The target, a DUF1934 domain-containing protein from Bacillaceae, poses a problem of mixed chemistry: its strands and loops expose nonpolar side chains interspersed with glutamates and an arginine. A binder has to cover the oily surface while accommodating those charges. All structures and outcomes here are computed, and none is measured.

Target sequence: MSAQIPVKVKVKTVINKEPFELTAFGRYSEKGDSTYLQYDEMMPEGTIHTTIKLKNGEVVILRKGAVDMRLHFITNKKTPGTFNTELGLMLTEADTKKVAIGEGQVEIHYDLDIQGSYAGTYHMNIQYEEVSE

Starting 72-residue minibinder: MTREERIEALNEKIEELKEQLRKAKAVLRELERDKGASKEEIRFIRKIVKRITTRIAILILYRLQVQQSRNQ

Backbone model:
Amino acid sequence: MSAQIPVKVKVKTVINKEPFELTAFGRYSEKGDSTYLQYDEMMPEGTIHTTIKLKNGEVVILRKGAVDMRLHFITNKKTPGTFNTELGLMLTEADTKKVAIGEGQVEIHYDLDIQGSYAGTYHMNIQYEEVSE
Amino acid sequence: MTREERIEALNEKIEELKEQLRKAKAVLRELERDKGASKEEIRFIRKIVKRITTRIAILILYRLQVQQSRNQ
Repeated sequence: MSAQIPVKVKVKTVINKEPFELTAFGRYSEKGDSTYLQYDEMMPEGTIHTTIKLKNGEVVILRKGAVDMRLHFITNKKTPGTFNTELGLMLTEADTKKVAIGEGQVEIHYDLDIQGSYAGTYHMNIQYEEVSE
Repeated sequence: MTREERIEALNEKIEELKEQLRKAKAVLRELERDKGASKEEIRFIRKIVKRITTRIAILILYRLQVQQSRNQ
């Protein structure tokens, strides 16, 4: 990993027309051809460690801690993923319509299935910028 | 509805579905142990268990989104 650079991350997510937004402070780093954004979220159930990996126009979102999940996004592809709950491991499928990676910005549009049932249509916009100091 | 009220409503629905799941699993266990049940009957109950389990998972994921958001 390169040196980790502190960043402010804003994630705007629209799920079936309902908007959600969070702001987190985390770290930006690079390893080989991959870019990593990492931030933590404090939930009543415990901390969630989120890693967003960008490589070759693809995105992986990994969450560990109070929630465990892994989603992989490839434009115009259906990709398998996992969502681990107190009821056990669930298999997901992301049907990705768009991945756009730009300077300080990632946009992902996908439909999510859990265990073969439609779980929602997601439009995610992830913005990150280096914080001063 | 406030963010906390939404989370509480989701928790209540999840608990209701968990009770339904417990009952469906109990039926399935009886069928698998009592040898008069057809394979088709067992498959039907397994589908119900999967449906309830999947619905709970969808609600858990949605609840996470509500919990993470500060704009609701």

The binder lays its second helix and terminal loop along the site, with support from its first helix. Mutations always refer to the binder, and target residues are marked as such.

## Variant 1

Q65→I replaces a glutamine resting against target T13, I15 and F20, and R70→M a loop residue whose backbone hydrogen-bonds to target E21. The ranking is essentially unchanged, so the starting design remains the running best. I65 trades target T13 for Y122, while M70 has no stable partner. Added nonpolar contact may offset the lost hydrogen bonding.

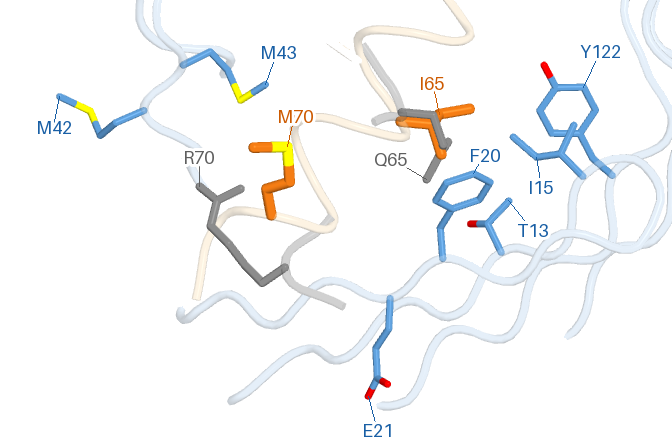
Q65→I and R70→M near target I15, F20, E21 and Y122, with old side chains gray, new ones orange and target residues blue. In every panel, a dashed line is a polar contact in that particular model; some don't hold up in repeat predictions, and the text doesn't count them.

## Variant 2

K50→H and A57→M alter second-helix residues touching target Q115 and M90, respectively. Predicted affinity decreases sharply. H50 bonds to the target Q115 backbone and M57 adds target F83, T85 and L87, but binder L21 and T53 lose that leucine. The longer side chain at 57 may wedge its neighbours away.

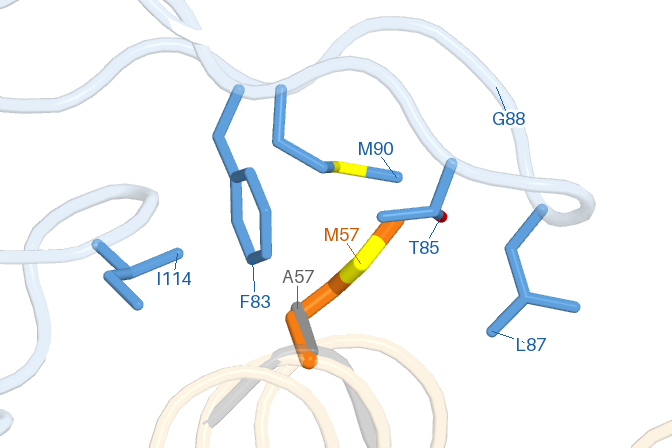
A57→M among target F83, T85, L87 and M90.

## Variant 3

L64→Y and V66→I enlarge residues lying against target V67 and F20, respectively. The variant ranks about level with the start and is not kept. Y64 hydrogen-bonds to target E41 and R63, and I66 still meets target F20. Binder Q68 loses its bond to that arginine, so the tyrosine may partly replace an existing interaction.

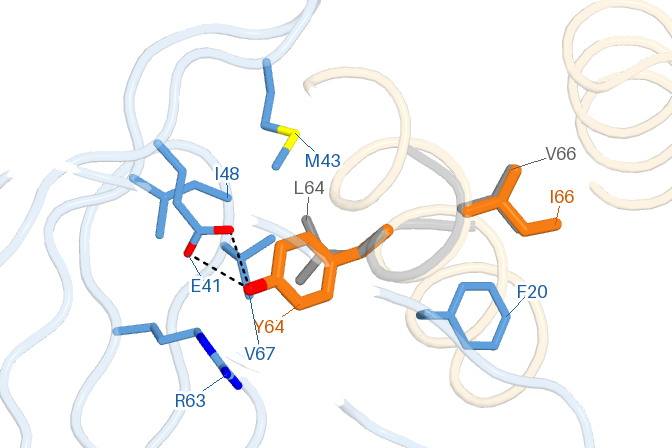
L64→Y and V66→I with target F20, E41, R63 and V67.

## Variant 4

A57→K puts a charge beside target M90, and I58→F an aromatic ring where isoleucine meets target I114 and A119. The calculation strongly disfavors the pair. No reliable bound arrangement emerges, so contacts cannot explain the result, though crowding or a buried charge is plausible.

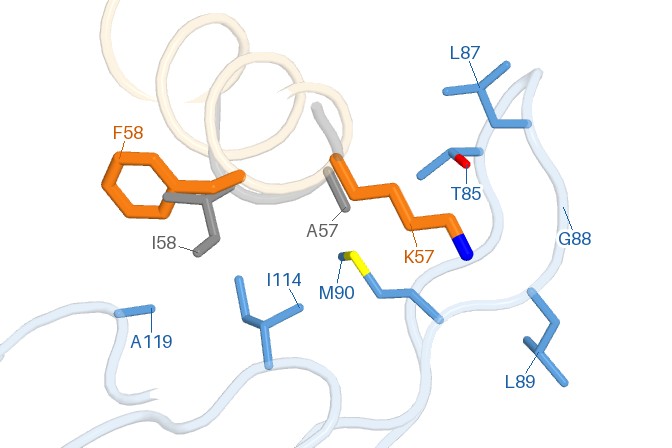
A57→K and I58→F near target M90, I114 and A119.

## Variant 5

L64→Y, beside target V67, now accompanies R70→E, at the backbone pairing with target E21. Predicted affinity increases, and both mutations enter the running best. Y64 lays its ring against target I48 and V67 and hydrogen-bonds to target E41 and R63, matching a partly oily, partly charged patch. E70 keeps the pairing, touches target L22 and hydrogen-bonds to target T23, which may outweigh the like charge of target E21. Neither mutation is tested alone, so the gain belongs to the pair.

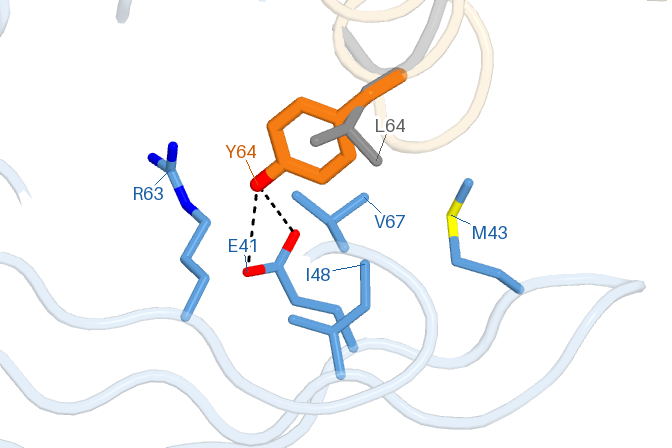
L64→Y among target E41, I48, R63 and V67.

## Variant 6

V66→F replaces the valine on target F20, and E70→F the glutamate lying along target E21 to T23. This variant is predicted to bind far worse than the new running best. F66 adds target E18, but F70 finds no lasting contact and the following residues change partners. Disruption of the terminal loop is a likely cost.

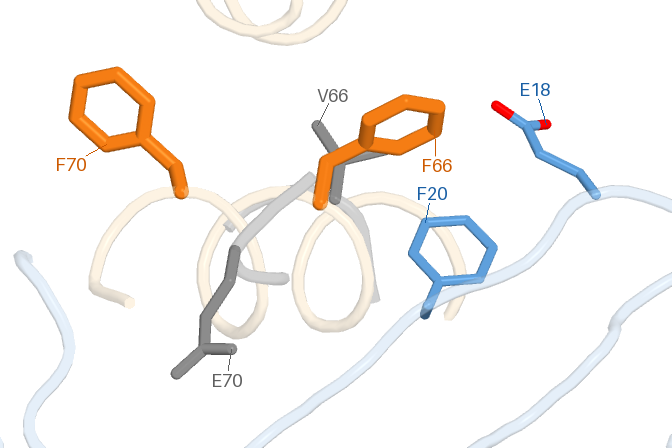
V66→F and E70→F with target E18 and F20, the old binder overlaid on the new pose.

## Variant 7

L61→Y changes a leucine against target M69 and F83, while Y62→H changes a tyrosine that hydrogen-bonds to target E18 and leans on target F20. The pair ranks much lower. Y61 also reaches target L112 and Y122, but H62 only grazes the old partners. Burying a hydroxyl and shortening the neighbouring residue could both contribute.

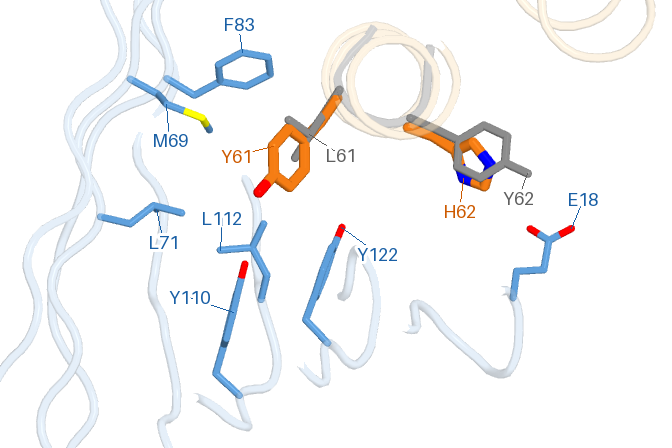
L61→Y and Y62→H with target E18, M69, F83, L112 and Y122.

## Variant 8

I56→M alters a contact with target L87, and S69→E a serine that touches target F20 and bonds to the target E21 backbone. Together they are expected to reduce affinity greatly. Both keep their packing partners, but E69 loses the hydrogen bond, and binder L21 and T53 lose target L87. Looser packing and extra charge near an acidic strand may be responsible.

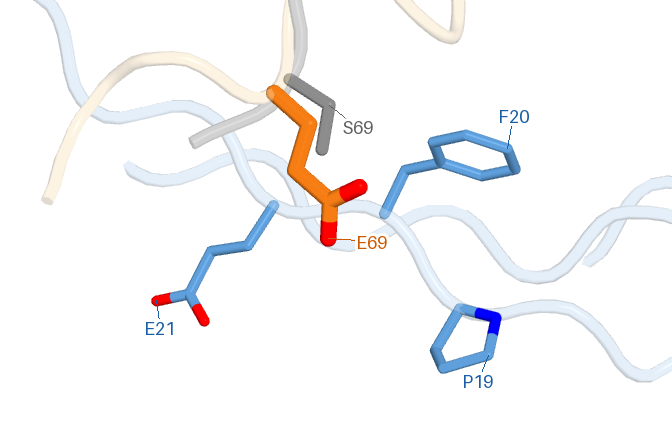
S69→E beside target P19, F20 and E21.

## Variant 9

K18→R modifies a salt bridge to target E86, and T54→F a small residue against target Q115. Predicted affinity falls steeply. R18 preserves the bridge, whereas F54 moves onto target I114 and S117, and binder I58 loses that isoleucine. The ring may displace existing packing.

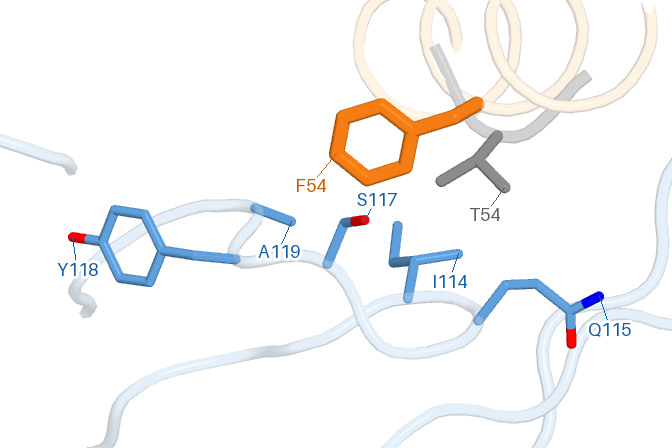
T54→F near target I114, Q115 and S117.

## Variant 10

Y64→F removes the hydroxyl bonded to target E41 and R63, and V66→L lengthens a residue on target F20. The variant ranks lower. F64 retains most of its packing and L66 keeps its partner, so the missing hydrogen bonds are a likely cause, although an effect of L66 cannot be excluded.

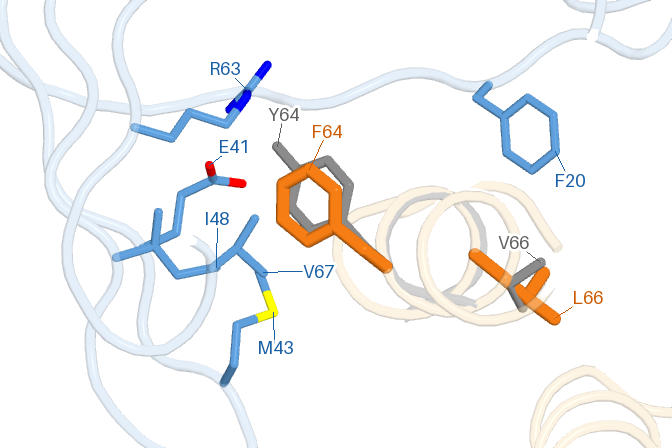
Y64→F and V66→L with target F20, E41, I48 and R63.

## Variant 11

T53→R replaces a threonine against target L87 and M90, and Y62→I the tyrosine on target E18 and F20. The combination is heavily disfavored by the calculation. R53 bonds to the target L87 backbone, but I62 makes no consistent contact. As with histidine, the shorter residue at 62 probably lacks the necessary reach.

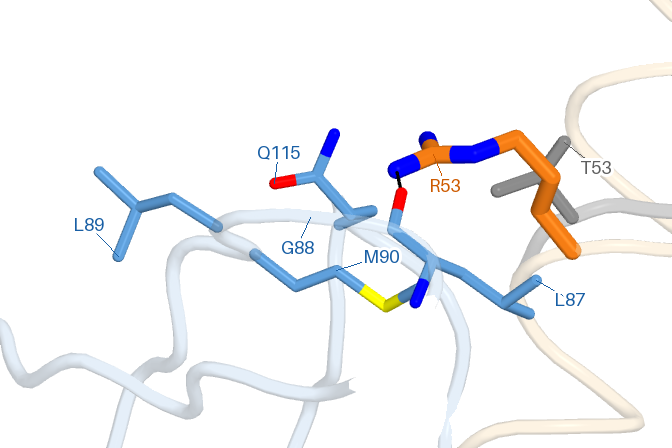
T53→R beside target L87 and M90.

## Variant 12

R6→Y and Y62→Q change residues that hold target E18 by a salt bridge and a hydrogen bond, respectively. Binding is predicted to be much worse. Neither replacement settles on the target, and binder E70 loses packing against target L22 and T23. Releasing the glutamate may loosen this whole edge of the interface.

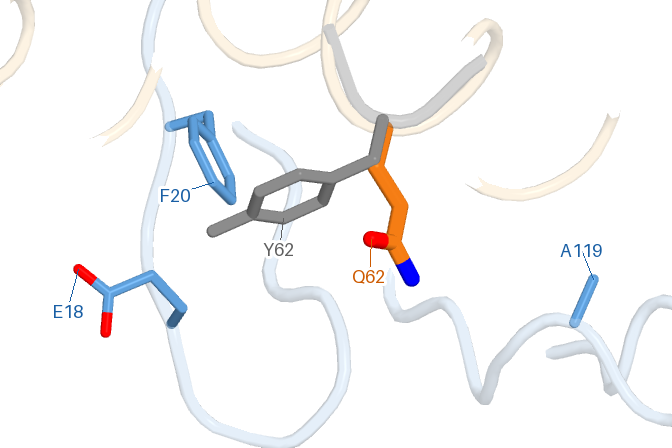
Y62→Q near target E18, F20 and A119.

## Variant 13

R6→P again replaces the arginine paired with target E18, while Q68→H alters a contact with target L22. The variant ranks far lower. H68 meets target E41, M42 and M43, but P6 has no steady partner. The lost salt bridge and proline's tendency to disrupt helices may outweigh the new contacts.

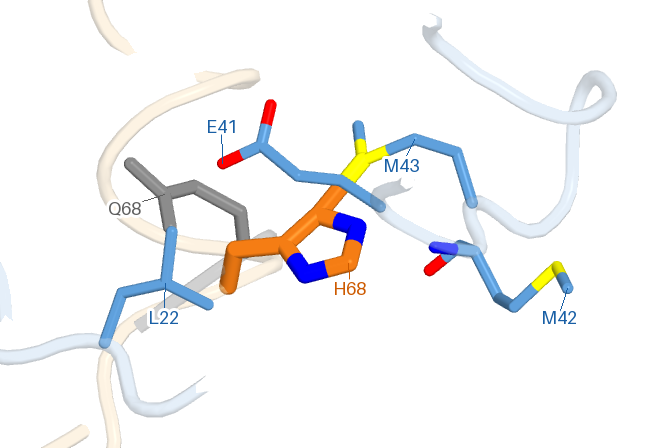
Q68→H among target L22, E41, M42 and M43.

## Variant 14

L21→M changes a first-helix contact with target L87, and E70→D shortens the acid along target E21 to T23. Predicted affinity is about the same, and neither is retained. M21 keeps its partner, and D70 still bonds to the backbones of target E21 and T23, suggesting that either acid can hold the loop.

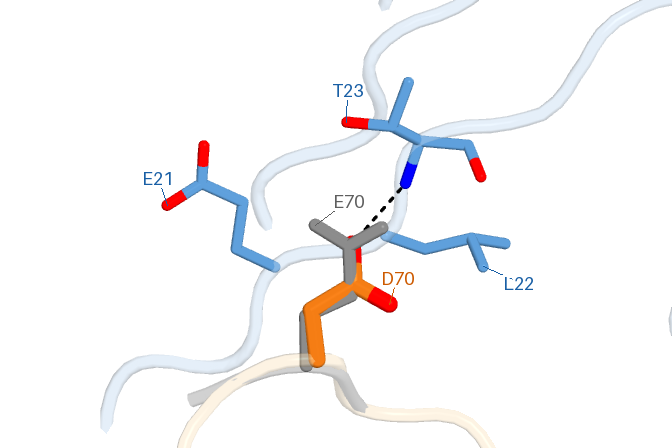
E70→D along target E21, L22 and T23.

## Variant 15

E70→D, on the same strand, is now combined with K18→R at the salt bridge to target E86. The calculation shows no clear preference, and the running best stands. The bridge and backbone bonds persist. Arginine's apparent tolerance here points to T54→F as the likelier liability in variant 9.

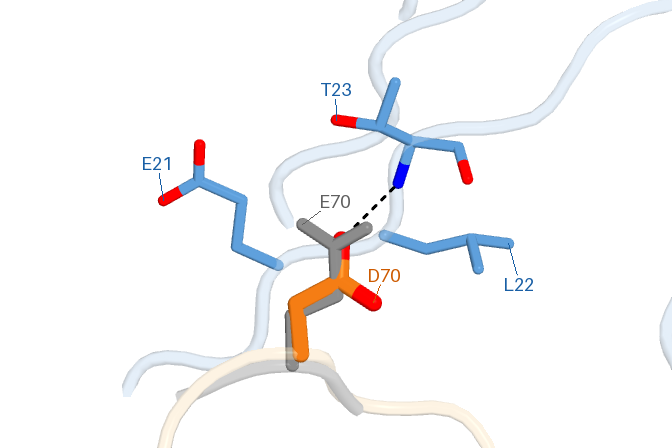
E70→D beside target E21, L22 and T23.

## Variant 16

Q65→H replaces the glutamine on target T13, I15 and F20, and S69→N the serine touching target F20 and the E21 backbone. The pair is predicted to bind better and joins the running best. H65 exchanges target T13 for Y122, while N69 preserves the serine's contacts without adding charge. A polar ring may suit these aromatic neighbours, but I65 reaches the same residues in variant 1, so contacts alone do not explain the gain.

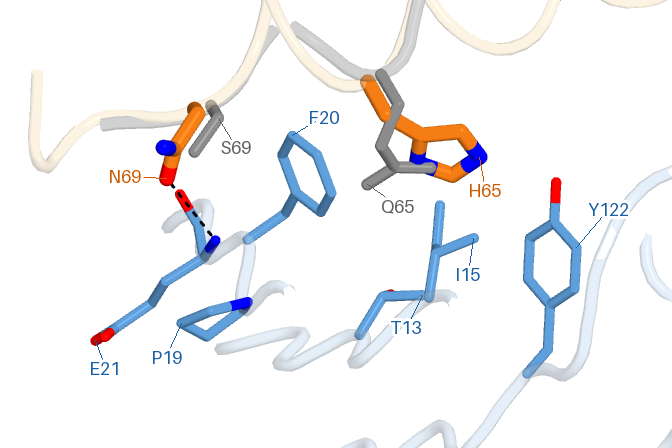
Q65→H and S69→N with target I15, F20, E21 and Y122.

## Variant 17

K50→G removes a side chain that just brushes target Q115, and H65→T the ring against target I15, F20 and Y122. Predicted affinity decreases, and neither is kept. G50 has no stable contact, T65 misses target Y122, and binder Y64 loses its bond to target E41. Glycine may also destabilize the helix.

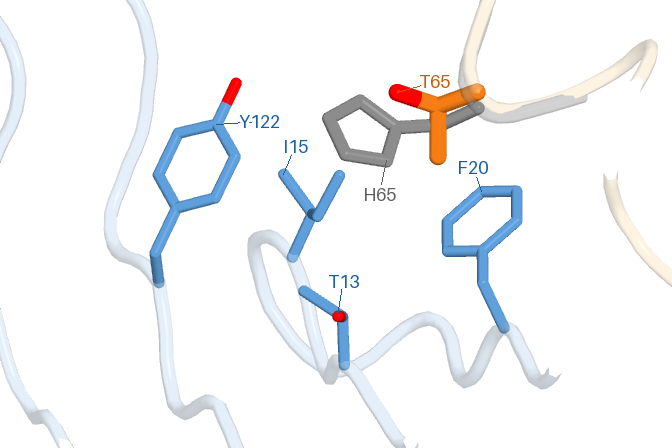
H65→T near target T13, I15, F20 and Y122.

## What the predictions favor

The overall best is variant 16, which carries L64→Y, Q65→H, S69→N and R70→E. It ranks far higher than the start, and its interface is modelled with confidence.

Final sequence: MTREERIEALNEKIEELKEQLRKAKAVLRELERDKGASKEEIRFIRKIVKRITTRIAILILYRYHVQQNENQ

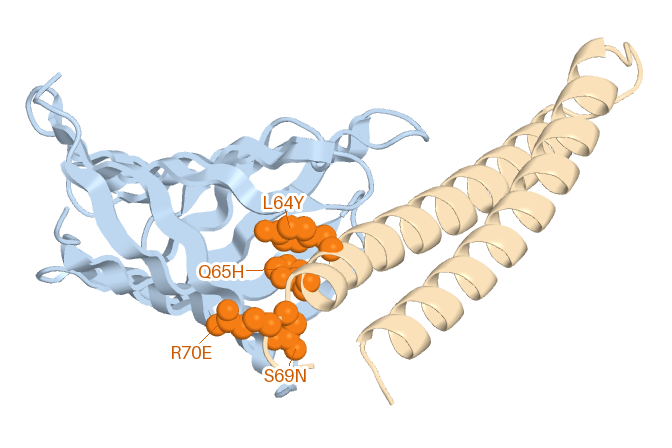
The final complex, with the target pale blue, the binder pale orange and side chains that differ from the start as orange spheres.

Because mutations come in pairs, individual preferences remain inferences. The predictions favor a compact, largely nonpolar helix face, with binder T53, T54, I56, A57, I58, I60 and L61 covering the region around target F83, L87, M90 and I114. Variants that enlarge this face rank much lower, even when they add contacts.

Around that core, the calculation prefers positive residues at binder 6 and 18, opposite target E18 and E86, and tyrosines at binder 62 and 64 that combine packing with hydrogen bonds to charged groups. Near target F20, it favors binder H65 together with a neutral, polar N69. An acid at binder 70 appears to keep the loop paired with target E21 to T23. The changes to avoid, on these predictions, are bulk or charge in the core, loss of binder R6 or either tyrosine, glutamate at binder 69, and hydrophobic residues at binder 70.